The target was an HNH domain-containing protein from Mycobacteriaceae. Its binding site combined a loop near the N terminus with a helical stretch in which small alanines lie between glutamates and arginines.

Target sequence: MCEQLGCGATTDLTVDHIIPLTESPELAHEPLNCRVLCRRHNAMRQDHCTDEEREAVLAAIAARKARRARMA

Starting antibody Fv: VH: QVQLQQSGAELARPGASVKLSCKASGYTFTNYIIQWLKQRPGQGLEWIGAINPNDGMTKFTQKFKDKATLTADKSSTTAYMQLSSLASEDSAVYYCARELLFRYSTGYWGQGTTLTVSS VL: QAVVTQESALTTSPGETVTLTCRSSTGAITEDDIVNWVQEKPDHLFTGLIGGPGYRIPGVPARFSGSLIGDKAALIITGAQTEDEAIYFCALYVNVIFVFGGGTKLTVL

Co-folded model of the target and the binder:
Amino acid sequence: MCEQLGCGATTDLTVDHIIPLTESPELAHEPLNCRVLCRRHNAMRQDHCTDEEREAVLAAIAARKARRARMA
Amino acid sequence: QVQLQQSGAELARPGASVKLSCKASGYTFTNYIIQWLKQRPGQGLEWIGAINPNDGMTKFTQKFKDKATLTADKSSTTAYMQLSSLASEDSAVYYCARELLFRYSTGYWGQGTTLTVSS
Amino acid sequence: QAVVTQESALTTSPGETVTLTCRSSTGAITEDDIVNWVQEKPDHLFTGLIGGPGYRIPGVPARFSGSLIGDKAALIITGAQTEDEAIYFCALYVNVIFVFGGGTKLTVL
């Protein structure tokens, strides 16, 4: 369902990329860079990512990569 | 320098209502969710609810759905929580905290507002 | 419905590495889960430490790190200092809400 606060829609769902594809197309299928939004809320987002949001997503990806490397 | 400045201590009678404020500064107010928490001794922290200041959408824990009302004023960059039908169990310290839009941070907290409900 | 459980108290010494844990009643905490860690110091001073997997909040000392140990989330303090004496809460993000643990009182002697 739509992950926008208070929405919860179950139809007309899209994938929102926290770091936009125009900035980082290599993250298109990265689950830590993806969330589910309904089409309306995705349109309201307007392809914008703050520096803080970008840092958080990249840190999460790096932490997962480091954990997986230790387990290999 | 993200800052959340909460209103001062409140003293209220049972059955009354109170409106607590949380003034945000140092960032774009409409870009981040404001969440509210309750702390009583021995109960730890309870998550009350959150508001998206951009569109006014809210979500509450079921316990607080009929107790709390959340609003936000874009022009003053201030979030508000109104607590209604006050009872002794509503005596607590209440916090506002900023969340990243996508759940990755609860790093910035207000200083808390103490509410005392006494007969 | 999720219940988040933490140690009620832990004691350590300056320079020691200490690990605080956070367990969910609904199952294992995995790398797909979002866990935040928050420090409470005297006079209700709350400071966020870890805001998601691997995200240390700006200004938080590098000795604080978030990890997974078995089926639990962990906050690791590598080289504890006397000013780290505080209560530490974990919060699990579930269905657009945070569920907080009861907090761990860390004593540094």
């Amino acid at each position: 369902m739509c992950e926008q606060l208070g929405c919860g829609a179950t139809t007309d769902l899209t994938v929102d990329h926290i770091i936009p594809l125009t900035e980082s197309p290599e993250l298109a299928h990265e689950p830590l860079n993806c969330r589910v939004l309904c089409r309306r809320h995705n349109a309201m987002r307007q392809d914008h990512c703050t520096d803080e949001e970008r840092e958080a997503v990249l840190a999460a990806i790096a932490a997962r990569k480091a954990r997986r490397a230790r387990m290999a | 320098q993200v800052q959340l400045q909460q209103s001062g201590a409140e003293l209220a009678r049972p059955g009354a209502s109170v409106k607590l404020s949380c003034k945000a500064s140092g960032y774009t107010f409409t870009n981040y969710i404001i969440q509210w928490l309750k702390q009583r001794p021995g109960q730890g922290l309870e998550w009350i609810g959150a508001i998206n200041p951009n569109d006014g959408m809210t979500k509450f824990t079921q316990k607080f759905k009929d107790k709390a009302t959340l609003t936000a004023d874009k022009s003053s960059t201030t979030a508000y929580m109104q607590l209604s039908s006050l009872a002794s169990e509503d005596s607590a310290v209440y916090y506002c905290a900023r969340e990243l839009l996508f759940r990755y941070s609860t790093g910035y907290w207000g200083q808390g507002t103490t509410l005392t409900v006494s007969s | 419905q999720a219940v988040v459980t933490q140690e009620s108290a832990l004691t350590t010494s300056p320079g020691e590495t200490v690990t605080l844990t956070c367990r969910s009643s609904t199952g294992a905490i995995t790398e797909d889960d979002i866990v935040n860690w928050v420090q409470e110091k005297p006079d209700h001073l709350f400071t966020g430490l870890i805001g998601g997997p691997g995200y240390r909040i700006p200004g938080v000392p590098a000795r604080f790190s978030g990890s997974l140990i078995g089926d639990k989330a962990a906050l690791i303090i590598t080289g504890a200092q006397t000013e780290d004496e505080a209560i530490y809460f974990c919060a699990l993000y579930v269905n657009v809400i945070f569920v907080f643990g009861g907090g761990t009182k860390l004593t540094v002697l």

All structures and outcomes here were computed, and none was tested by experiment. Numbering is sequential along each chain. Antibody residues are marked HC (heavy chain) or LC (light chain), and unmarked residues belong to the target.

Initially, HC I33, HC A50 and HC K59 surrounded L5, while HC M57 rested against G6. In CDR-H3, HC R98 formed a salt bridge with E52, and HC L100 lay against E52 and E53. The light chain followed the helix, with LC E31 pairing with R67 and R68. Each design was compared with its parent, the best design up to that point.

HC Y32→L/N52→S was computed to be neutral. The CDR-H1 tyrosine had only grazed T50 and E52, and leucine made no lasting contact. In CDR-H2, serine brushed Q4 and L5 just as asparagine had. Apparently there was little to lose, and the parent was kept.

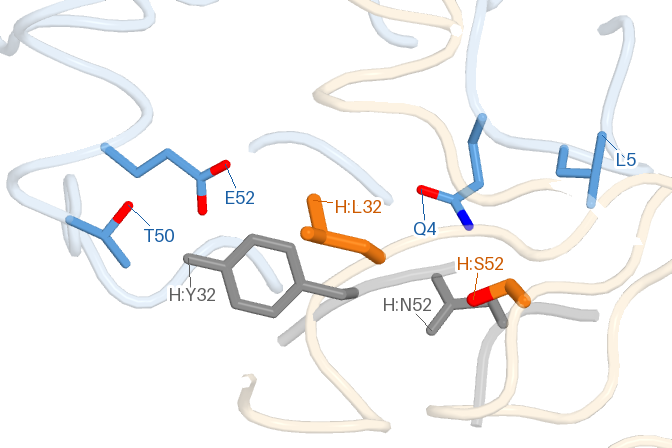
HC Y32→L/N52→S is shown near Q4, L5, T50 and E52, with old side chains gray, new ones orange and target residues blue. In every panel, a dashed line is a polar contact in that particular model; the description keeps to bonds found in a majority of the models.

HC L101→F, in CDR-H3, was expected to leave affinity about the same. Leucine had skimmed R35 and E53, whereas phenylalanine settled against E52, E53 and A56, and the light chain gained contacts near the target's N terminus. Why these brought no benefit was unclear, and the replacement was dropped.

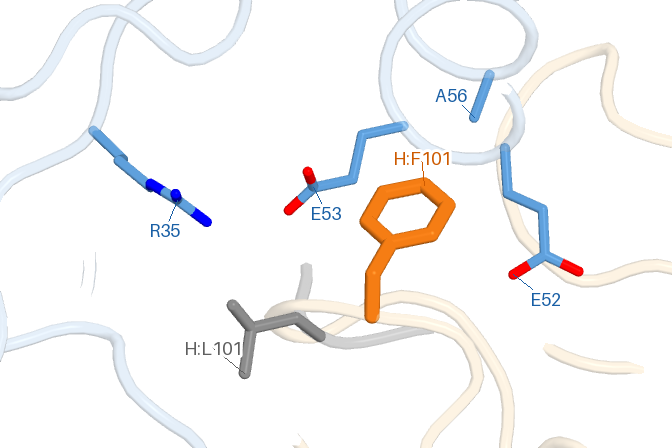
HC L101→F is shown with target R35, E52, E53 and A56.

HC Y104→V/LC Y55→S was computed to be unfavorable. HC Y104 had hydrogen-bonded to the backbone of L32 and touched A56, while LC Y55, in CDR-L2, had covered E55, A56 and A59. The variant could not be placed reliably on the target. Losing broad rings over the alanines may have mattered, though neither replacement was isolated.

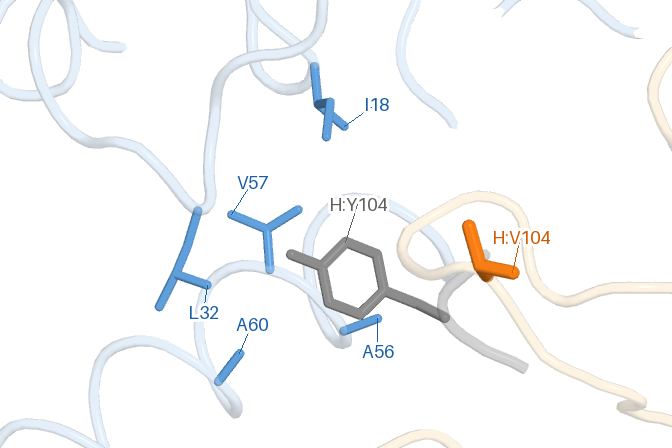
HC Y104→V is overlaid on the parent's pose near target L32, A56 and A60.

Reduced affinity was expected for HC R98→S/F102→D, which had no dependable binding pose. These CDR-H3 replacements removed the arginine that paired with E52 and the ring that leaned on R35. They also made the loop more negative, plausibly a poor match for the nearby glutamates.

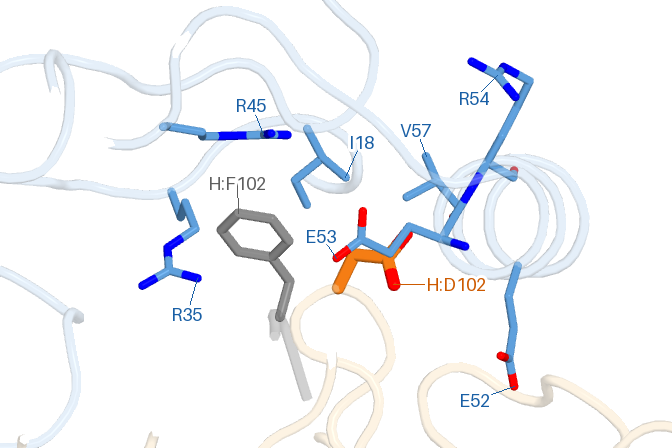
HC F102→D is overlaid on the parent's pose near target R35, E52 and E53.

HC L100→F was computed to be favorable and became the parent. Phenylalanine preserved leucine's contacts with E52 and E53 and also reached A56. A flat ring can lie across both glutamate methylenes and an alanine methyl group, and this wider coverage probably explained the gain.

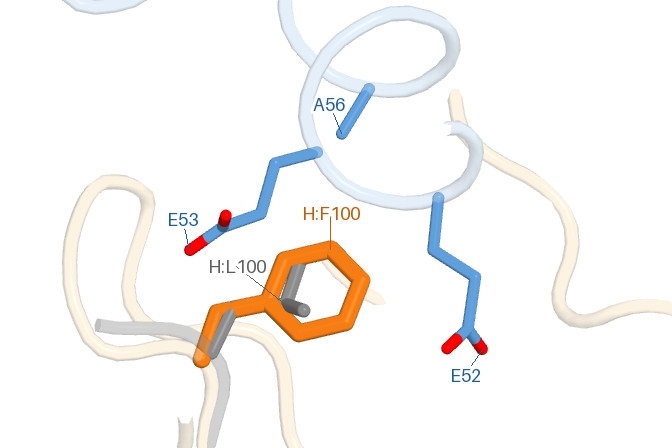
HC L100→F is shown against target E52, E53 and A56.

HC N31→L/R98→S was expected to reduce affinity greatly, and no convincing complex emerged. In CDR-H1, HC N31 had both touched and hydrogen-bonded to H48. A leucine side chain cannot make that bond, nor can serine replace the salt bridge to E52, so either loss could have contributed.

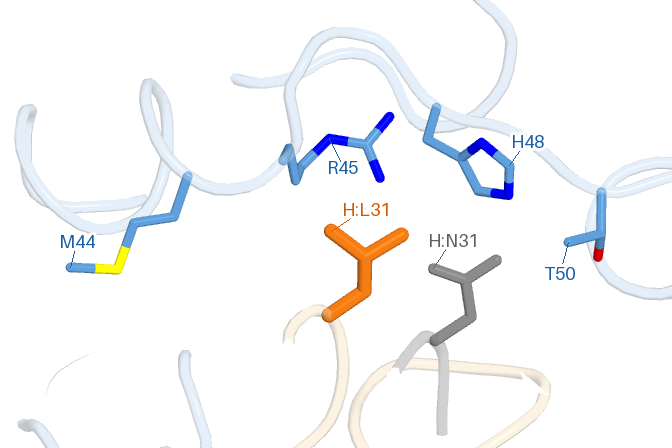
HC N31→L is shown near target M44, H48 and T50.

HC N52→E/D55→N/L101→V was expected to enhance affinity, and all three replacements were carried forward. The longer glutamate turned a glancing contact with Q4 into a hydrogen bond, and nearby HC M57 gained packing against Q4 and H41. HC N55 still only grazed Q4, as HC V101 did R35 and E53. A closer fit around Q4 was a plausible cause, but no single replacement could be credited.

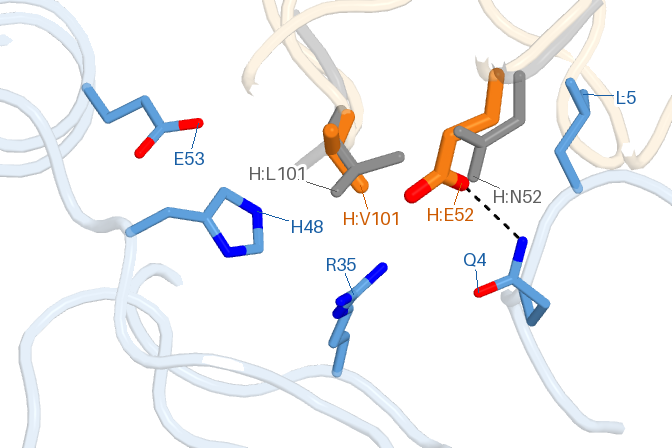
HC N52→E/L101→V is shown with target Q4, L5, R35 and E53.

HC F100→W/Y108→I was computed to be strongly unfavorable. Phenylalanine had fitted over E52, E53 and A56, while HC Y108, at the end of CDR-H3, had scarcely reached E52. Tryptophan may have been too bulky, although the paired change and the lack of a reliable pose left this uncertain.

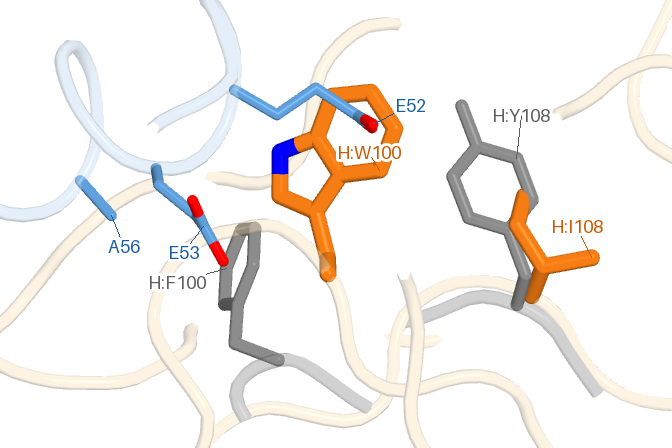
HC F100→W/Y108→I is overlaid on the parent's pose beside target E52, E53 and A56.

For HC F100→V/LC Y55→K, a large reduction in affinity was expected, and the binding geometry was unresolved. Both original rings had met the helix around A56. Valine offers less reach and lysine substitutes a flexible, charged chain, so the pair probably covered this surface poorly despite the acidic residues near the lysine.

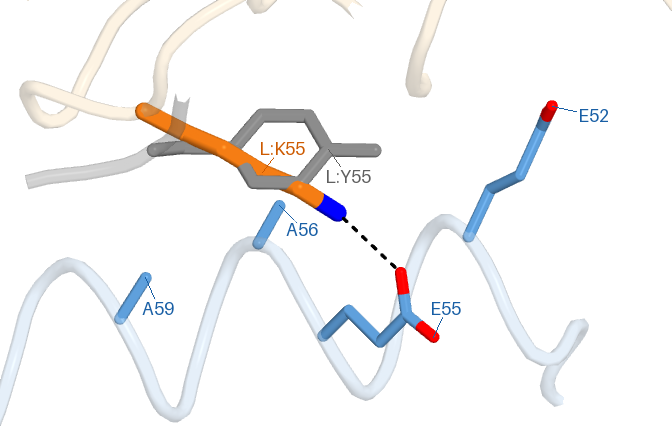
LC Y55→K is shown with target E52, E55, A56 and A59.

HC T58→Y/E99→Q was computed to be favorable and became the parent. HC position 58, in CDR-H2, only brushed L5 and G6 before and after, and HC position 99, in CDR-H3, never held a steady contact. Packing on V57 passed from HC Y104 to HC F102, while LC P53 lost its hold on A60. These contacts did not readily explain the improvement.

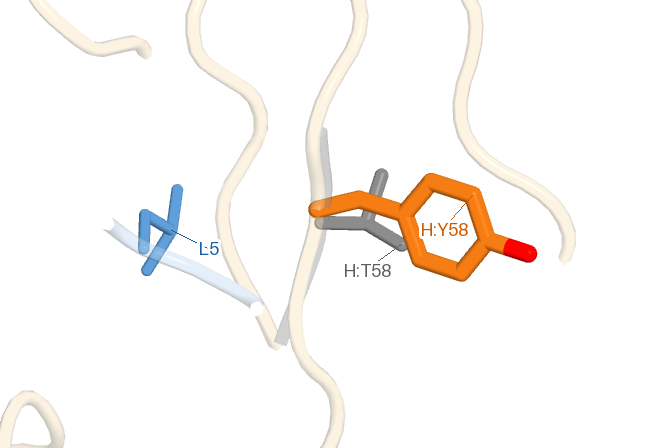
HC T58→Y is shown beside target L5.

The reversion HC F100→L was expected to reduce affinity. Leucine retained E52 and E53 but no longer reached A56, and contacts shifted elsewhere, including loss of the hydrogen bond from HC Y32 to T50. This supported the inference that phenylalanine's extra reach mattered.

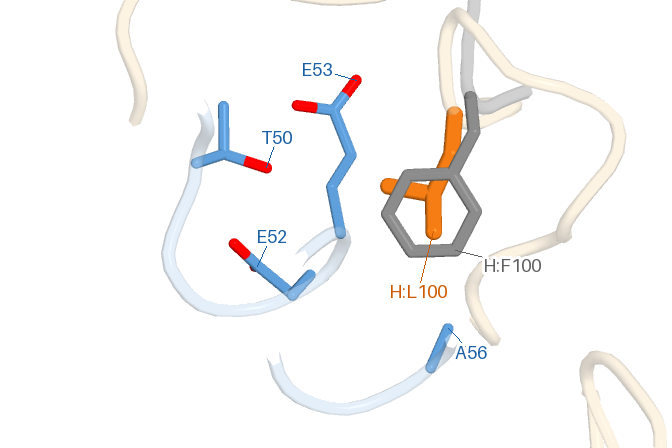
HC F100→L is shown with target T50, E52, E53 and A56.

Enhanced affinity was expected from HC E52→D/LC V96→S, and both replacements were kept. The shorter aspartate maintained the hydrogen bond to Q4, while serine in CDR-L3 gave up valine's contact with E3. HC R103 moved its hydrogen bond from the backbone of C34 to that of E3, HC V101 traded a backbone hydrogen bond to R35 for packing, and HC F102 reached A56. The benefit may have come from this resettling of CDR-H3.

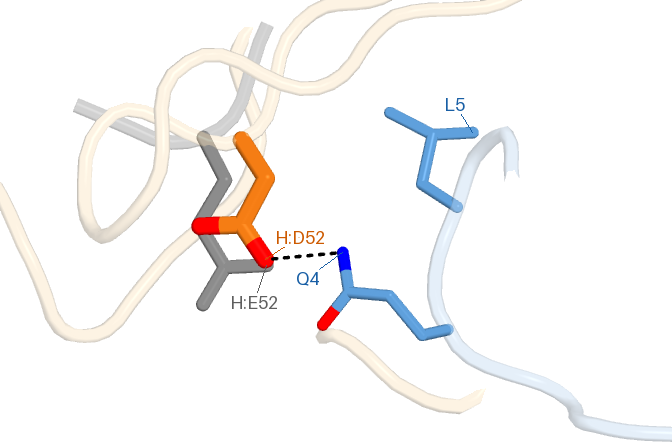
HC E52→D is shown beside target Q4 and L5.

HC D52→S/F100→D was computed to be highly unfavorable and yielded no trustworthy pose. It removed the aspartate bonded to Q4 and put a negative charge where a ring had covered E52, E53 and A56. Repulsion was the likelier culprit, since serine had been tolerated at HC position 52, albeit in a different background.

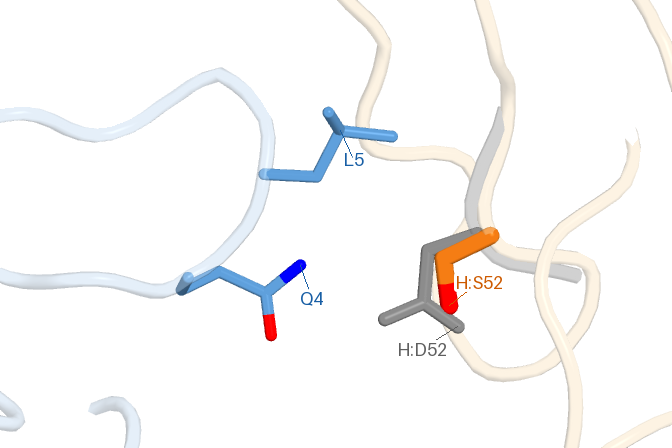
HC D52→S is overlaid on the parent's pose near target Q4 and L5.

HC N31→S/T106→I was expected to reduce affinity sharply. Asparagine had hydrogen-bonded to H48 and rested against H48 and T50, whereas the shorter serine merely skimmed T50. HC position 106, in CDR-H3, had no stable contact in either form, but HC V101 shifted toward the helix and HC F100 lost E53. Losing H48 probably hurt, though isoleucine could also have disturbed the loop.

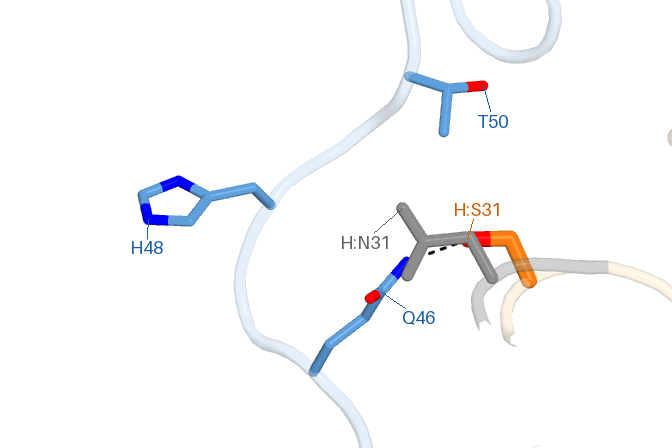
HC N31→S is shown with target Q46, H48 and T50.

HC Y32→N/Y104→S was computed to be very unfavorable. In this parent, HC Y32 hydrogen-bonded to T50 and E52, and HC Y104 lay against A60. Neither smaller residue kept a steady contact, and HC F100 lost A56. HC Y32 had been replaceable when it hardly met the target, but may have grown more important as the interface changed.

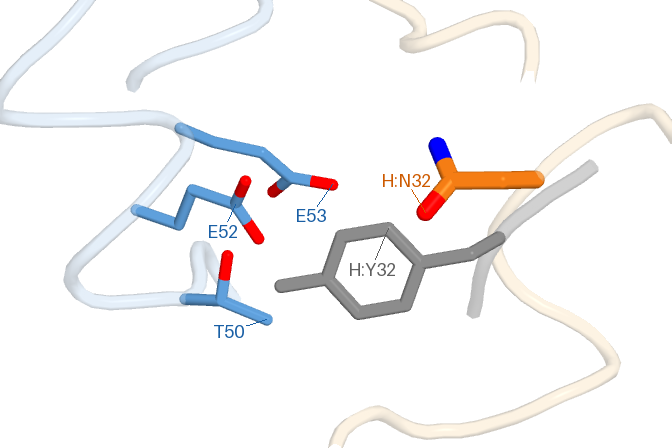
HC Y32→N is shown with target T50, E52 and E53.

The best design overall carried HC N52→D/D55→N/T58→Y/E99→Q/L100→F/L101→V and LC V96→S. It was computed to be far more favorable than the starting antibody, with a confidently predicted interface.

Final sequence: VH: QVQLQQSGAELARPGASVKLSCKASGYTFTNYIIQWLKQRPGQGLEWIGAIDPNNGMYKFTQKFKDKATLTADKSSTTAYMQLSSLASEDSAVYYCARQFVFRYSTGYWGQGTTLTVSS VL: QAVVTQESALTTSPGETVTLTCRSSTGAITEDDIVNWVQEKPDHLFTGLIGGPGYRIPGVPARFSGSLIGDKAALIITGAQTEDEAIYFCALYVNSIFVFGGGTKLTVL

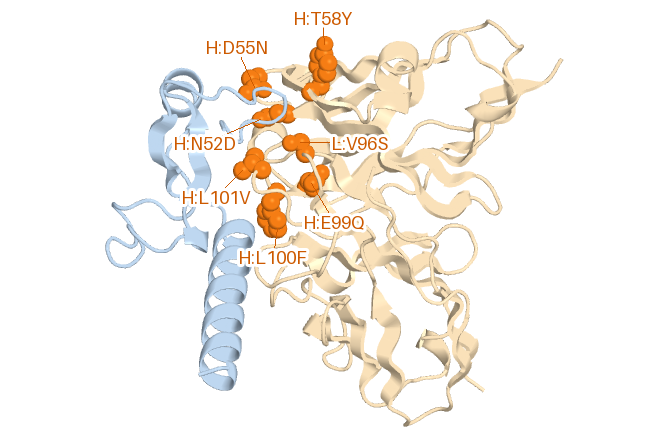
The final complex is shown with the target pale blue, the antibody pale orange and side chains that differ from the start as orange spheres.

Against this target, the predictions favored aromatic coverage of the helix around A56. The clearest preference was for phenylalanine at HC position 100, accompanied by HC F102, HC Y104 and LC Y55. Polar partners bordered this patch: HC N31 for H48, HC Y32 for T50 and E52, and positively charged HC R98 for E52. At the N-terminal loop, the best model enclosed L5 with HC I33, HC A50 and HC K59, and met Q4 with hydrogen bonds from HC D52 and HC N55 and packing from HC M57. Acidic LC E31 and LC D32 matched the arginine-rich end of the helix, although neither was varied.

The predictions disfavored designs that stripped away the rings over the helix, made CDR-H3 more acidic, or replaced HC N31 or HC R98, and a design with tryptophan at HC position 100 also fared badly. Most of these warnings came from paired replacements, so they apply more firmly to the combinations than to any one residue.